Mutating a minibinder against a Pelobates MD-2-related protein

An isoleucine on one of the target's beta strands lay at the heart of the site, in a row of mostly hydrophobic residues flanked by lysines. The target was an MD-2-related lipid-recognition domain-containing protein from Pelobates, and the binder was a helical miniprotein of 64 residues. All structures, and the binding outcomes drawn from them, were computed rather than measured.

Target sequence: MKTVIVFVFGVNLLCPGENKEWPTHTLCKTKDLESYYKSCDPFQDFGLSILPCDKYLDNAFAMKIGIILRRDANKMRTVLKLSYDGKYLIAVKKLICDDADKRYSFCGRKKGEYLQIDQTVTFHLLIIPKGNYFLELELFNEDDFKLACANITIISS

Starting binder, the first reference: SKTKEELKEEIKSDKEELLKVAEEKGIELLDDMEKIKEKMLKSDDIKEQAHIMKIILSLVKSIN

Predicted starting complex, target first:
Amino acid sequence: MKTVIVFVFGVNLLCPGENKEWPTHTLCKTKDLESYYKSCDPFQDFGLSILPCDKYLDNAFAMKIGIILRRDANKMRTVLKLSYDGKYLIAVKKLICDDADKRYSFCGRKKGEYLQIDQTVTFHLLIIPKGNYFLELELFNEDDFKLACANITIISS
Amino acid sequence: SKTKEELKEEIKSDKEELLKVAEEKGIELLDDMEKIKEKMLKSDDIKEQAHIMKIILSLVKSIN
Repeated sequence: MKTVIVFVFGVNLLCPGENKEWPTHTLCKTKDLESYYKSCDPFQDFGLSILPCDKYLDNAFAMKIGIILRRDANKMRTVLKLSYDGKYLIAVKKLICDDADKRYSFCGRKKGEYLQIDQTVTFHLLIIPKGNYFLELELFNEDDFKLACANITIISS
Repeated sequence: SKTKEELKEEIKSDKEELLKVAEEKGIELLDDMEKIKEKMLKSDDIKEQAHIMKIILSLVKSIN
């Protein structure tokens, strides 16, 4: 009984306000560009990389995300929210997997599978403009279950 | 250097392009354009508004 009580109180005292907070990971750290991500999924941390690490946008970037599915994902949609210098700008939604659009090998995966998403991203700017960017990337299945959540901070100086 | 009227026209053109690209790519904008404009107008700097519009457009164009 005392061991159980100490364990419960220890958890509560270490995390007042009720949650586990995942560590902040470094994506990029150069003289002119810093970027970081943190999982906002209460149940898992995950891997994210974006390369090359460069504020000049004349190159395609390789983005890799790795997560474990906690639900079947027969359909998937992403929601992306952007803030710039502390101002919320826009949120967008896109279906990336459904019955009519299973172009990606990661579509139709089952609960318990490791899901790896590899994507090439090309921007239509020459350089990441100076400022602080905050992106929240969420991924949902057909039942609106949140499969993944990432908070991304980008500091261009 | 661009005039205030040139920047207003550029913002209008970029908004039209944003809606076109979003439709073509099957991207749903979860805020209507009036809400986006309202948030941008907390700054009276037309150069900043044009800059923010370019950032939004670049984001939407980069989604596959």

Due to the mutation of glutamate 28 to isoleucine, the predicted interaction was neither reinforced nor undermined. This binder loop residue lost its salt bridge to target Lys93 but kept its packing and backbone hydrogen bond there, suggesting that the charge pair was dispensable.

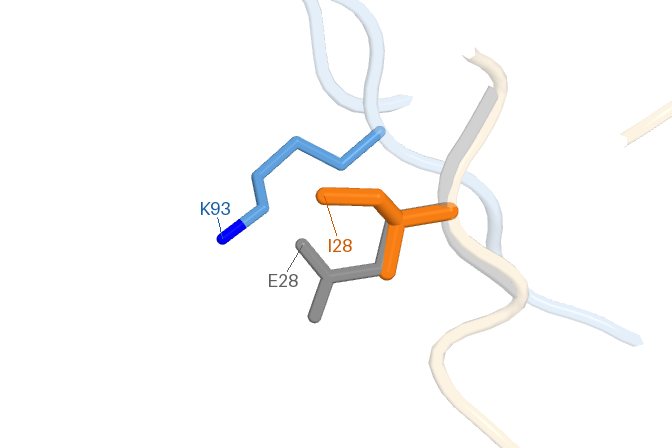
Glutamate 28 (gray) to isoleucine (orange), with target Lys93 (blue). These views use one predicted model apiece and draw its polar contacts as dashes; the discussion ignores those that don't recur across predictions.

Per the model, serine 58 to leucine probably left recognition of the target intact. Either side chain rested against target Leu125 from the binder's third helix. Binder Ile63 picked up target Leu80, without evident benefit.

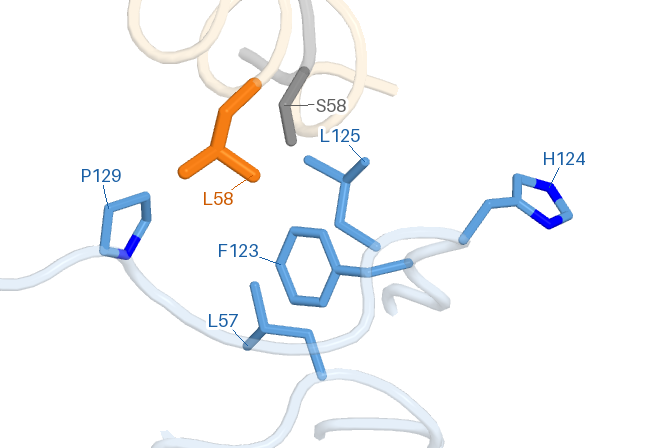
Serine 58 to leucine, with target Phe123, His124 and Leu125.

The binder was changed by mutating serine 43 to glutamine, with no net effect on predicted binding. The loop serine had no lasting partner on the target, and the longer glutamine only grazed target Lys87.

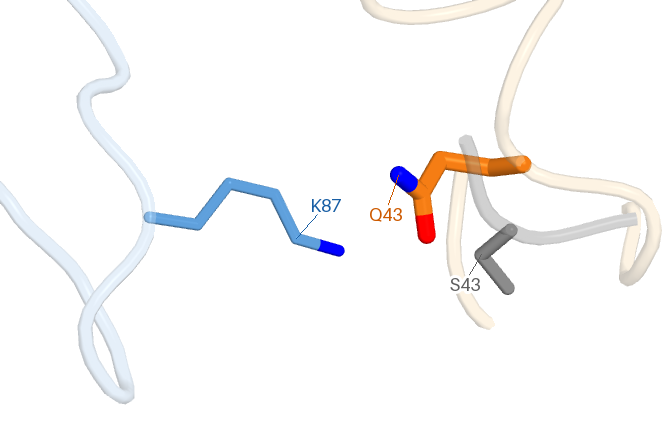
Serine 43 to glutamine, with target Lys87.

The leucine 59 to phenylalanine variant was predicted to gain affinity, and became the reference. From the third helix, leucine had touched target Leu80 and Leu82. The ring kept these and reached target Ile90 and Leu135, while binder Ile63 settled against target Leu80. The larger side chain probably filled this hydrophobic space among the strands more completely.

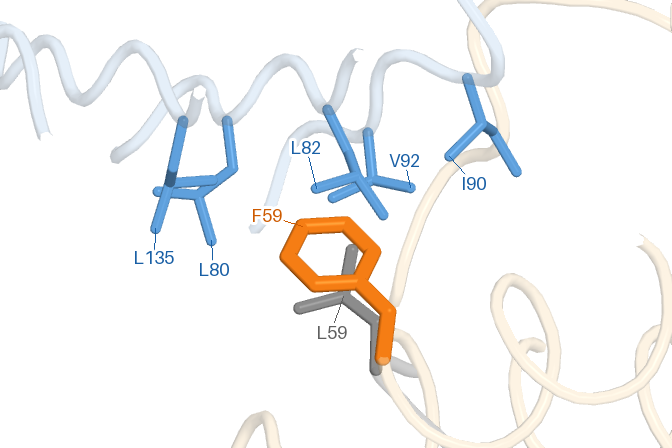
Leucine 59 to phenylalanine, with target Leu80, Leu82, Ile90 and Leu135.

Glycine 26 to alanine, glutamate 28 to lysine and serine 62 to aspartate were evaluated together. This design was predicted to bind far more weakly than the reference and could not be placed reliably. Previously, binder Gly26 had skirted target Lys93 and Lys94, Glu28 had paired with that Lys93, and Ser62 in the third helix had met target Phe123. A strained loop, charge repulsion or an acid beside an aromatic ring could each have contributed.

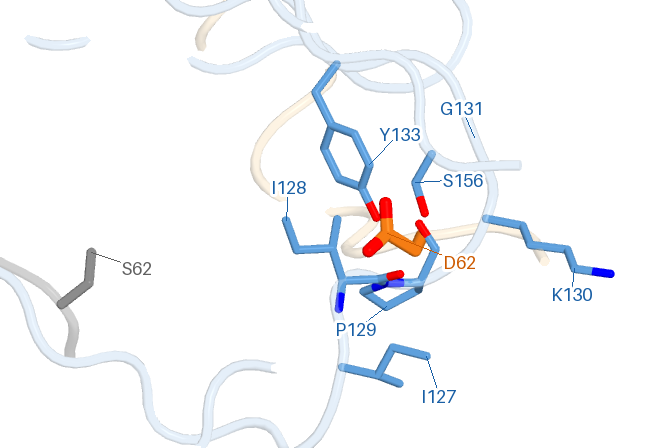
Serine 62 to aspartate, overlaid on the earlier pose, with target Ile127, Pro129 and Tyr133.

With aspartate 45 mutated to asparagine, the modelled interaction was undisturbed. Neither residue at this loop position engaged the target steadily, and the loss of packing between binder Lys39 and target Leu89 had no apparent cost.

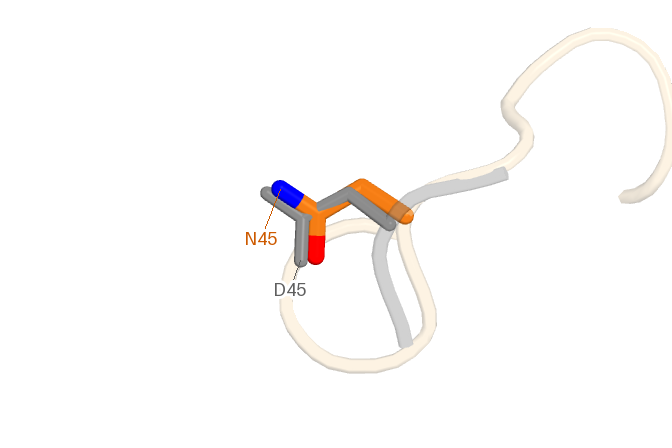
Aspartate 45 to asparagine, with no target residue near enough to draw.

Per the model, isoleucine 27 to lysine probably impaired recognition severely. The loop isoleucine had lain against target Val92 and Lys94. Lysine retained only Lys94, and binder Leu30 also lost hold of target Val92. The likely cause was a broken hydrophobic cluster, compounded by neighbouring positive charges.

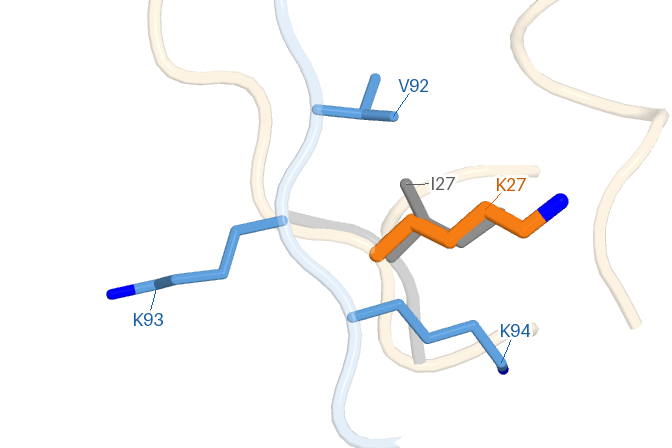
Isoleucine 27 to lysine, with target Val92, Lys93 and Lys94.

The binder was changed by lysine 25 to phenylalanine, glycine 26 to glutamate and valine 60 to glutamine. A large predicted impairment followed, with no dependable bound structure. In the reference, binder Lys25 in the first helix made a backbone hydrogen bond to target Lys94, and binder Val60 in the third brushed target Ile90 and Val92. Losing the flexible loop glycine or adding polarity at position 60 may have hurt, but the effects were inseparable.

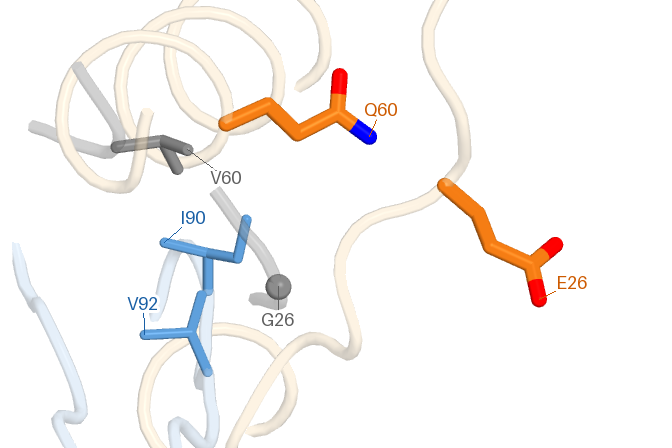
Valine 60 to glutamine and glycine 26 to glutamate, overlaid on the earlier pose, with target Ile90 and Val92.

The leucine 29 to methionine variant was expected to keep the affinity of the reference. The loop leucine had skimmed target Ile90, Ala91 and Val92. Methionine sat more firmly on Ile90, apparently too small a difference to matter.

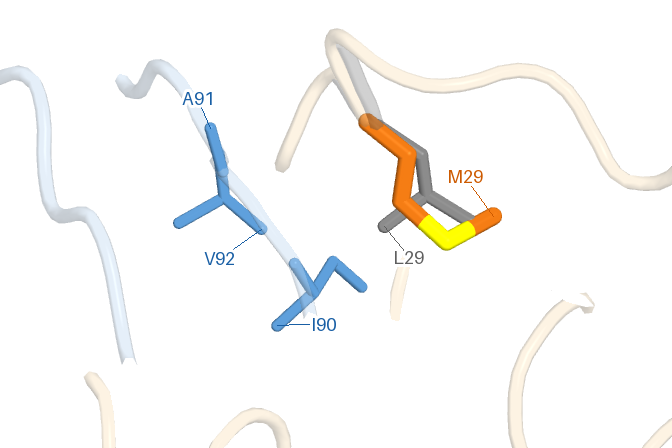
Leucine 29 to methionine, with target Ile90, Ala91 and Val92.

Serine 58 to threonine was evaluated, and in the model it bound about as strongly as the reference. The residue gave up target Leu125 for a glancing contact with target Ile127. Other contacts shifted, with binder Lys61 moving from target His124 to Leu126, and the gains and losses seemed to cancel.

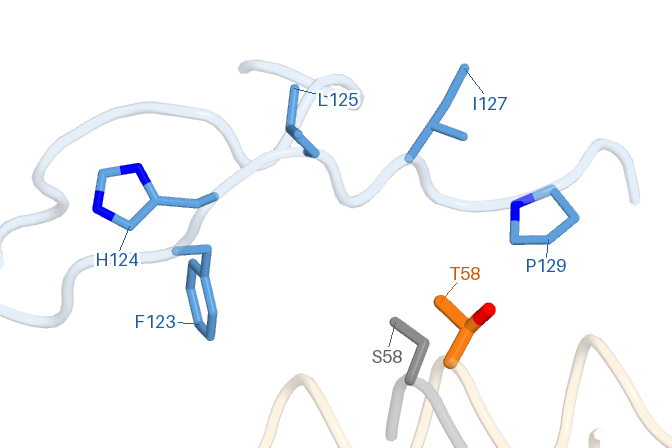
Serine 58 to threonine, with target His124, Leu125 and Ile127.

Due to the mutation of isoleucine 63 to aspartate, the predicted interaction was undermined. Near the binder's C terminus, isoleucine had leaned on target Leu80, whereas aspartate found no stable partner, probably because a charge suited that nonpolar surface poorly. The hydrogen bond from binder Lys25 to target Lys94 also disappeared, although binder Phe59 gained target Val92.

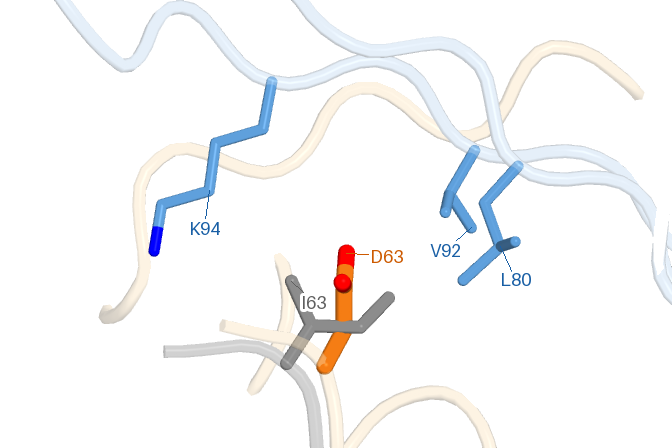
Isoleucine 63 to aspartate, with target Leu80, Val92 and Lys94.

Per the model, glutamate 28 to arginine, leucine 30 to glycine and valine 60 to lysine together probably impaired recognition greatly, leaving no trustworthy placement. Binder Leu30 had paired its backbone with target Ala91 and packed along target Ala91 to Lys93. Glycine may have loosened that loop, and lysine at 60 may have brought charge against hydrophobic residues, but neither was tested alone.

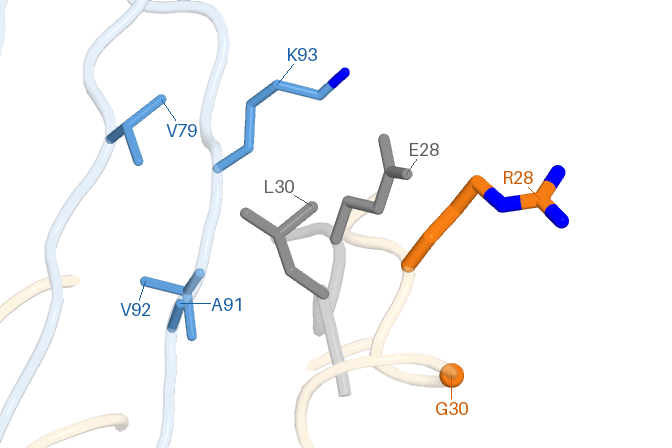
Leucine 30 to glycine and glutamate 28 to arginine, overlaid on the earlier pose, with target Ala91, Val92 and Lys93.

The binder was changed by methionine 33 to isoleucine, histidine 51 to leucine and isoleucine 56 to methionine. Predicted binding was enhanced, and all three entered the reference. Position 33, in the second helix, stayed off the target. In the third, Leu51 kept target Pro129 but lost the histidine's hydrogen bond and packing with target Tyr84, while Met56 retained target Leu89 and Ile90. Binder Asp31 lost its hydrogen bond to target Ala91. These contacts neither explained the gain nor singled out a mutation.

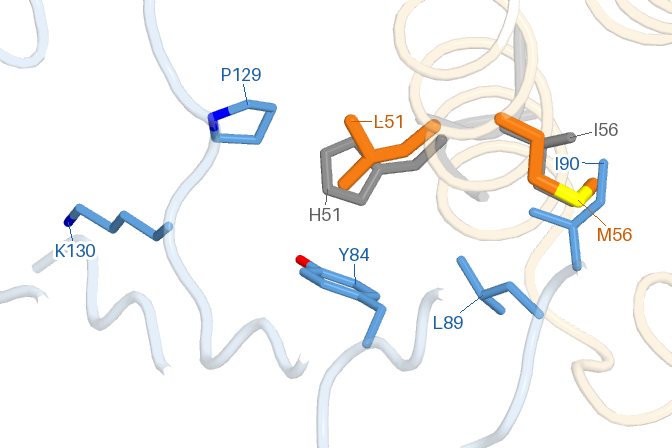
Histidine 51 to leucine and isoleucine 56 to methionine, with target Tyr84, Leu89, Ile90 and Pro129.

The variant combining glutamate 28 to arginine, leucine 30 to valine and lysine 39 to leucine was predicted to keep the reference's affinity. Arg28 held only its backbone bond to target Lys93, and Val30 preserved the leucine's contacts. In the second helix, Leu39 kept target Tyr88 but lost target Leu89. The loop's backbone pairing seemed to matter more than the charge at 28, pointing to Gly30 or Lys60 as the likelier trouble in the earlier arginine design.

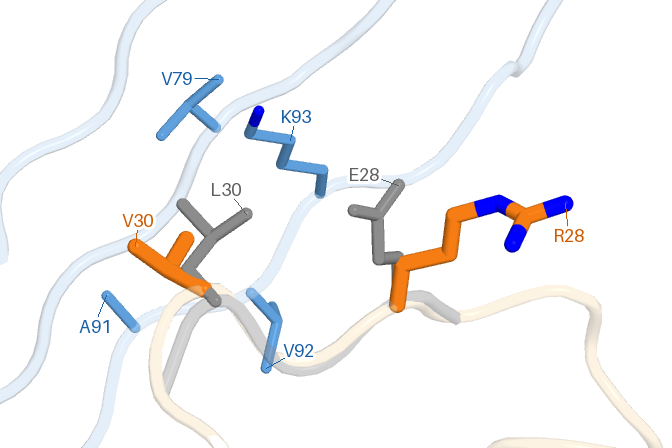
Leucine 30 to valine and glutamate 28 to arginine, with target Ala91, Val92 and Lys93.

Lysine 20 to arginine was evaluated, and its computed binding was about as strong as the reference's. This first-helix position kept its charge and made no persistent target contact either way.

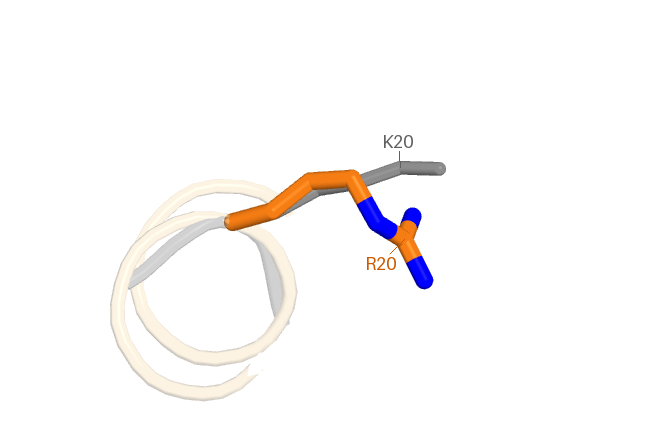
Lysine 20 to arginine, with no target residue near enough to draw.

Due to lysine 25 to valine, lysine 54 to methionine and isoleucine 55 to tyrosine, the predicted interaction was badly undermined, and the binder's position became uncertain. Binder Lys25 had hydrogen-bonded to target Lys94. On the third helix, Lys54 had touched target Leu125, and Ile55 had nestled among target Tyr84, Pro129 and Tyr133. Tyrosine may have overcrowded that niche, though the other mutations could not be excluded.

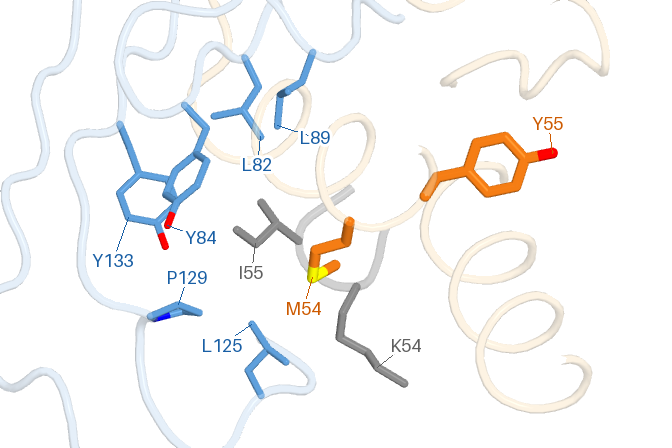
Isoleucine 55 to tyrosine and lysine 54 to methionine, overlaid on the earlier pose, with target Tyr84, Leu125, Pro129 and Tyr133.

Per the model, lysine 54 to arginine probably left recognition intact. Both side chains lay against target Leu125, presumably through their similar aliphatic stems.

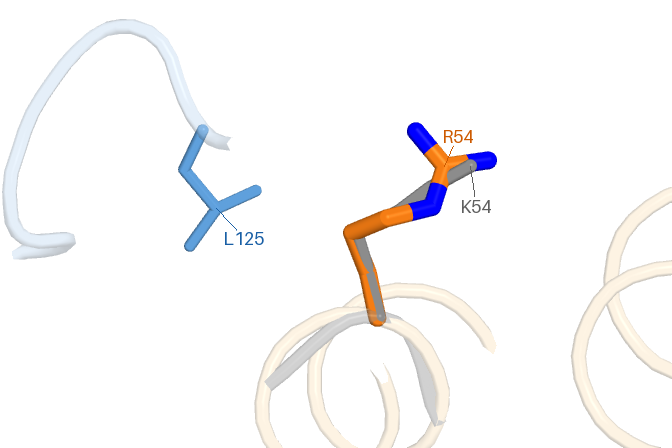
Lysine 54 to arginine, with target Leu125.

The binder was changed by lysine 15 to tyrosine. Predicted binding was enhanced, and this design became the reference. Neither residue at this first-helix position contacted the target consistently. Binder Asp31 regained its hydrogen bond to the backbone of target Ala91, while binder Lys39 left target Tyr88. The benefit was presumably indirect, and the contacts did not establish its cause.

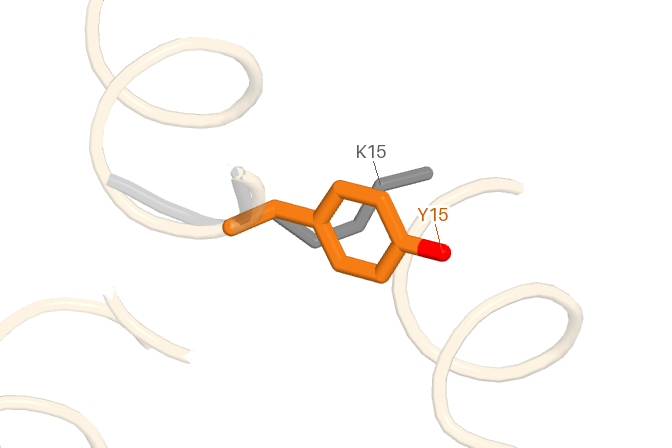
Lysine 15 to tyrosine, with no target residue near enough to draw.

The asparagine 64 to aspartate variant was expected to keep the affinity of the reference. The binder's terminal residue traded hydrogen bonds with target Lys94 and Thr120 for packing and a salt bridge with Lys94 and a backbone hydrogen bond to target Gln119, apparently an even exchange.

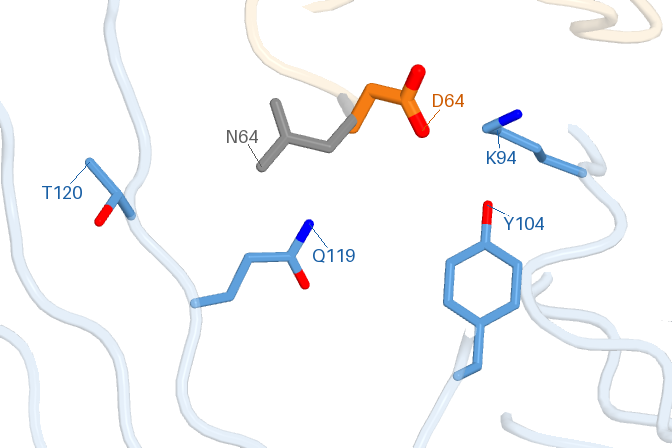
Asparagine 64 to aspartate, with target Lys94, Gln119 and Thr120.

The best design carried lysine 15 to tyrosine, methionine 33 to isoleucine, histidine 51 to leucine, isoleucine 56 to methionine and leucine 59 to phenylalanine. It was predicted to bind far better than the start, through a confidently modelled interface.

Final binder: SKTKEELKEEIKSDYEELLKVAEEKGIELLDDIEKIKEKMLKSDDIKEQALIMKIMLSFVKSIN

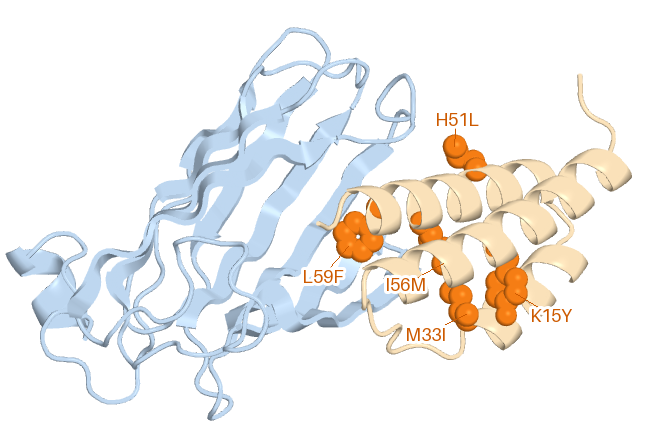
The final complex, with the target pale blue, the binder pale orange and side chains that differ from the start as orange spheres.

The predictions favored a binder that paired a loop with the target's strand and laid a hydrophobic helix face alongside. In the loop, that meant backbone hydrogen bonds from positions 28 and 30 to target Lys93 and Ala91, isoleucine at 27, and leucine or valine at 30. On the helix and its tail, it meant phenylalanine at 59 among target Leu80, Leu82, Ile90 and Leu135, supported by nonpolar residues at 51, 52, 55, 56 and 63. Tyrosine at binder position 15 was also favored, for unclear reasons.

Salt bridges from binder positions 28 and 64 made little predicted difference, and 29, 54 and 58 tolerated the single mutations tried. The predictions disfavored lysine at 27 and aspartate at 63, both charges in place of hydrophobic packing. Replacing Gly26, or introducing glycine at 30, tyrosine at 55, a polar residue at 60 or aspartate at 62, also looked risky, though only on the evidence of combined mutations.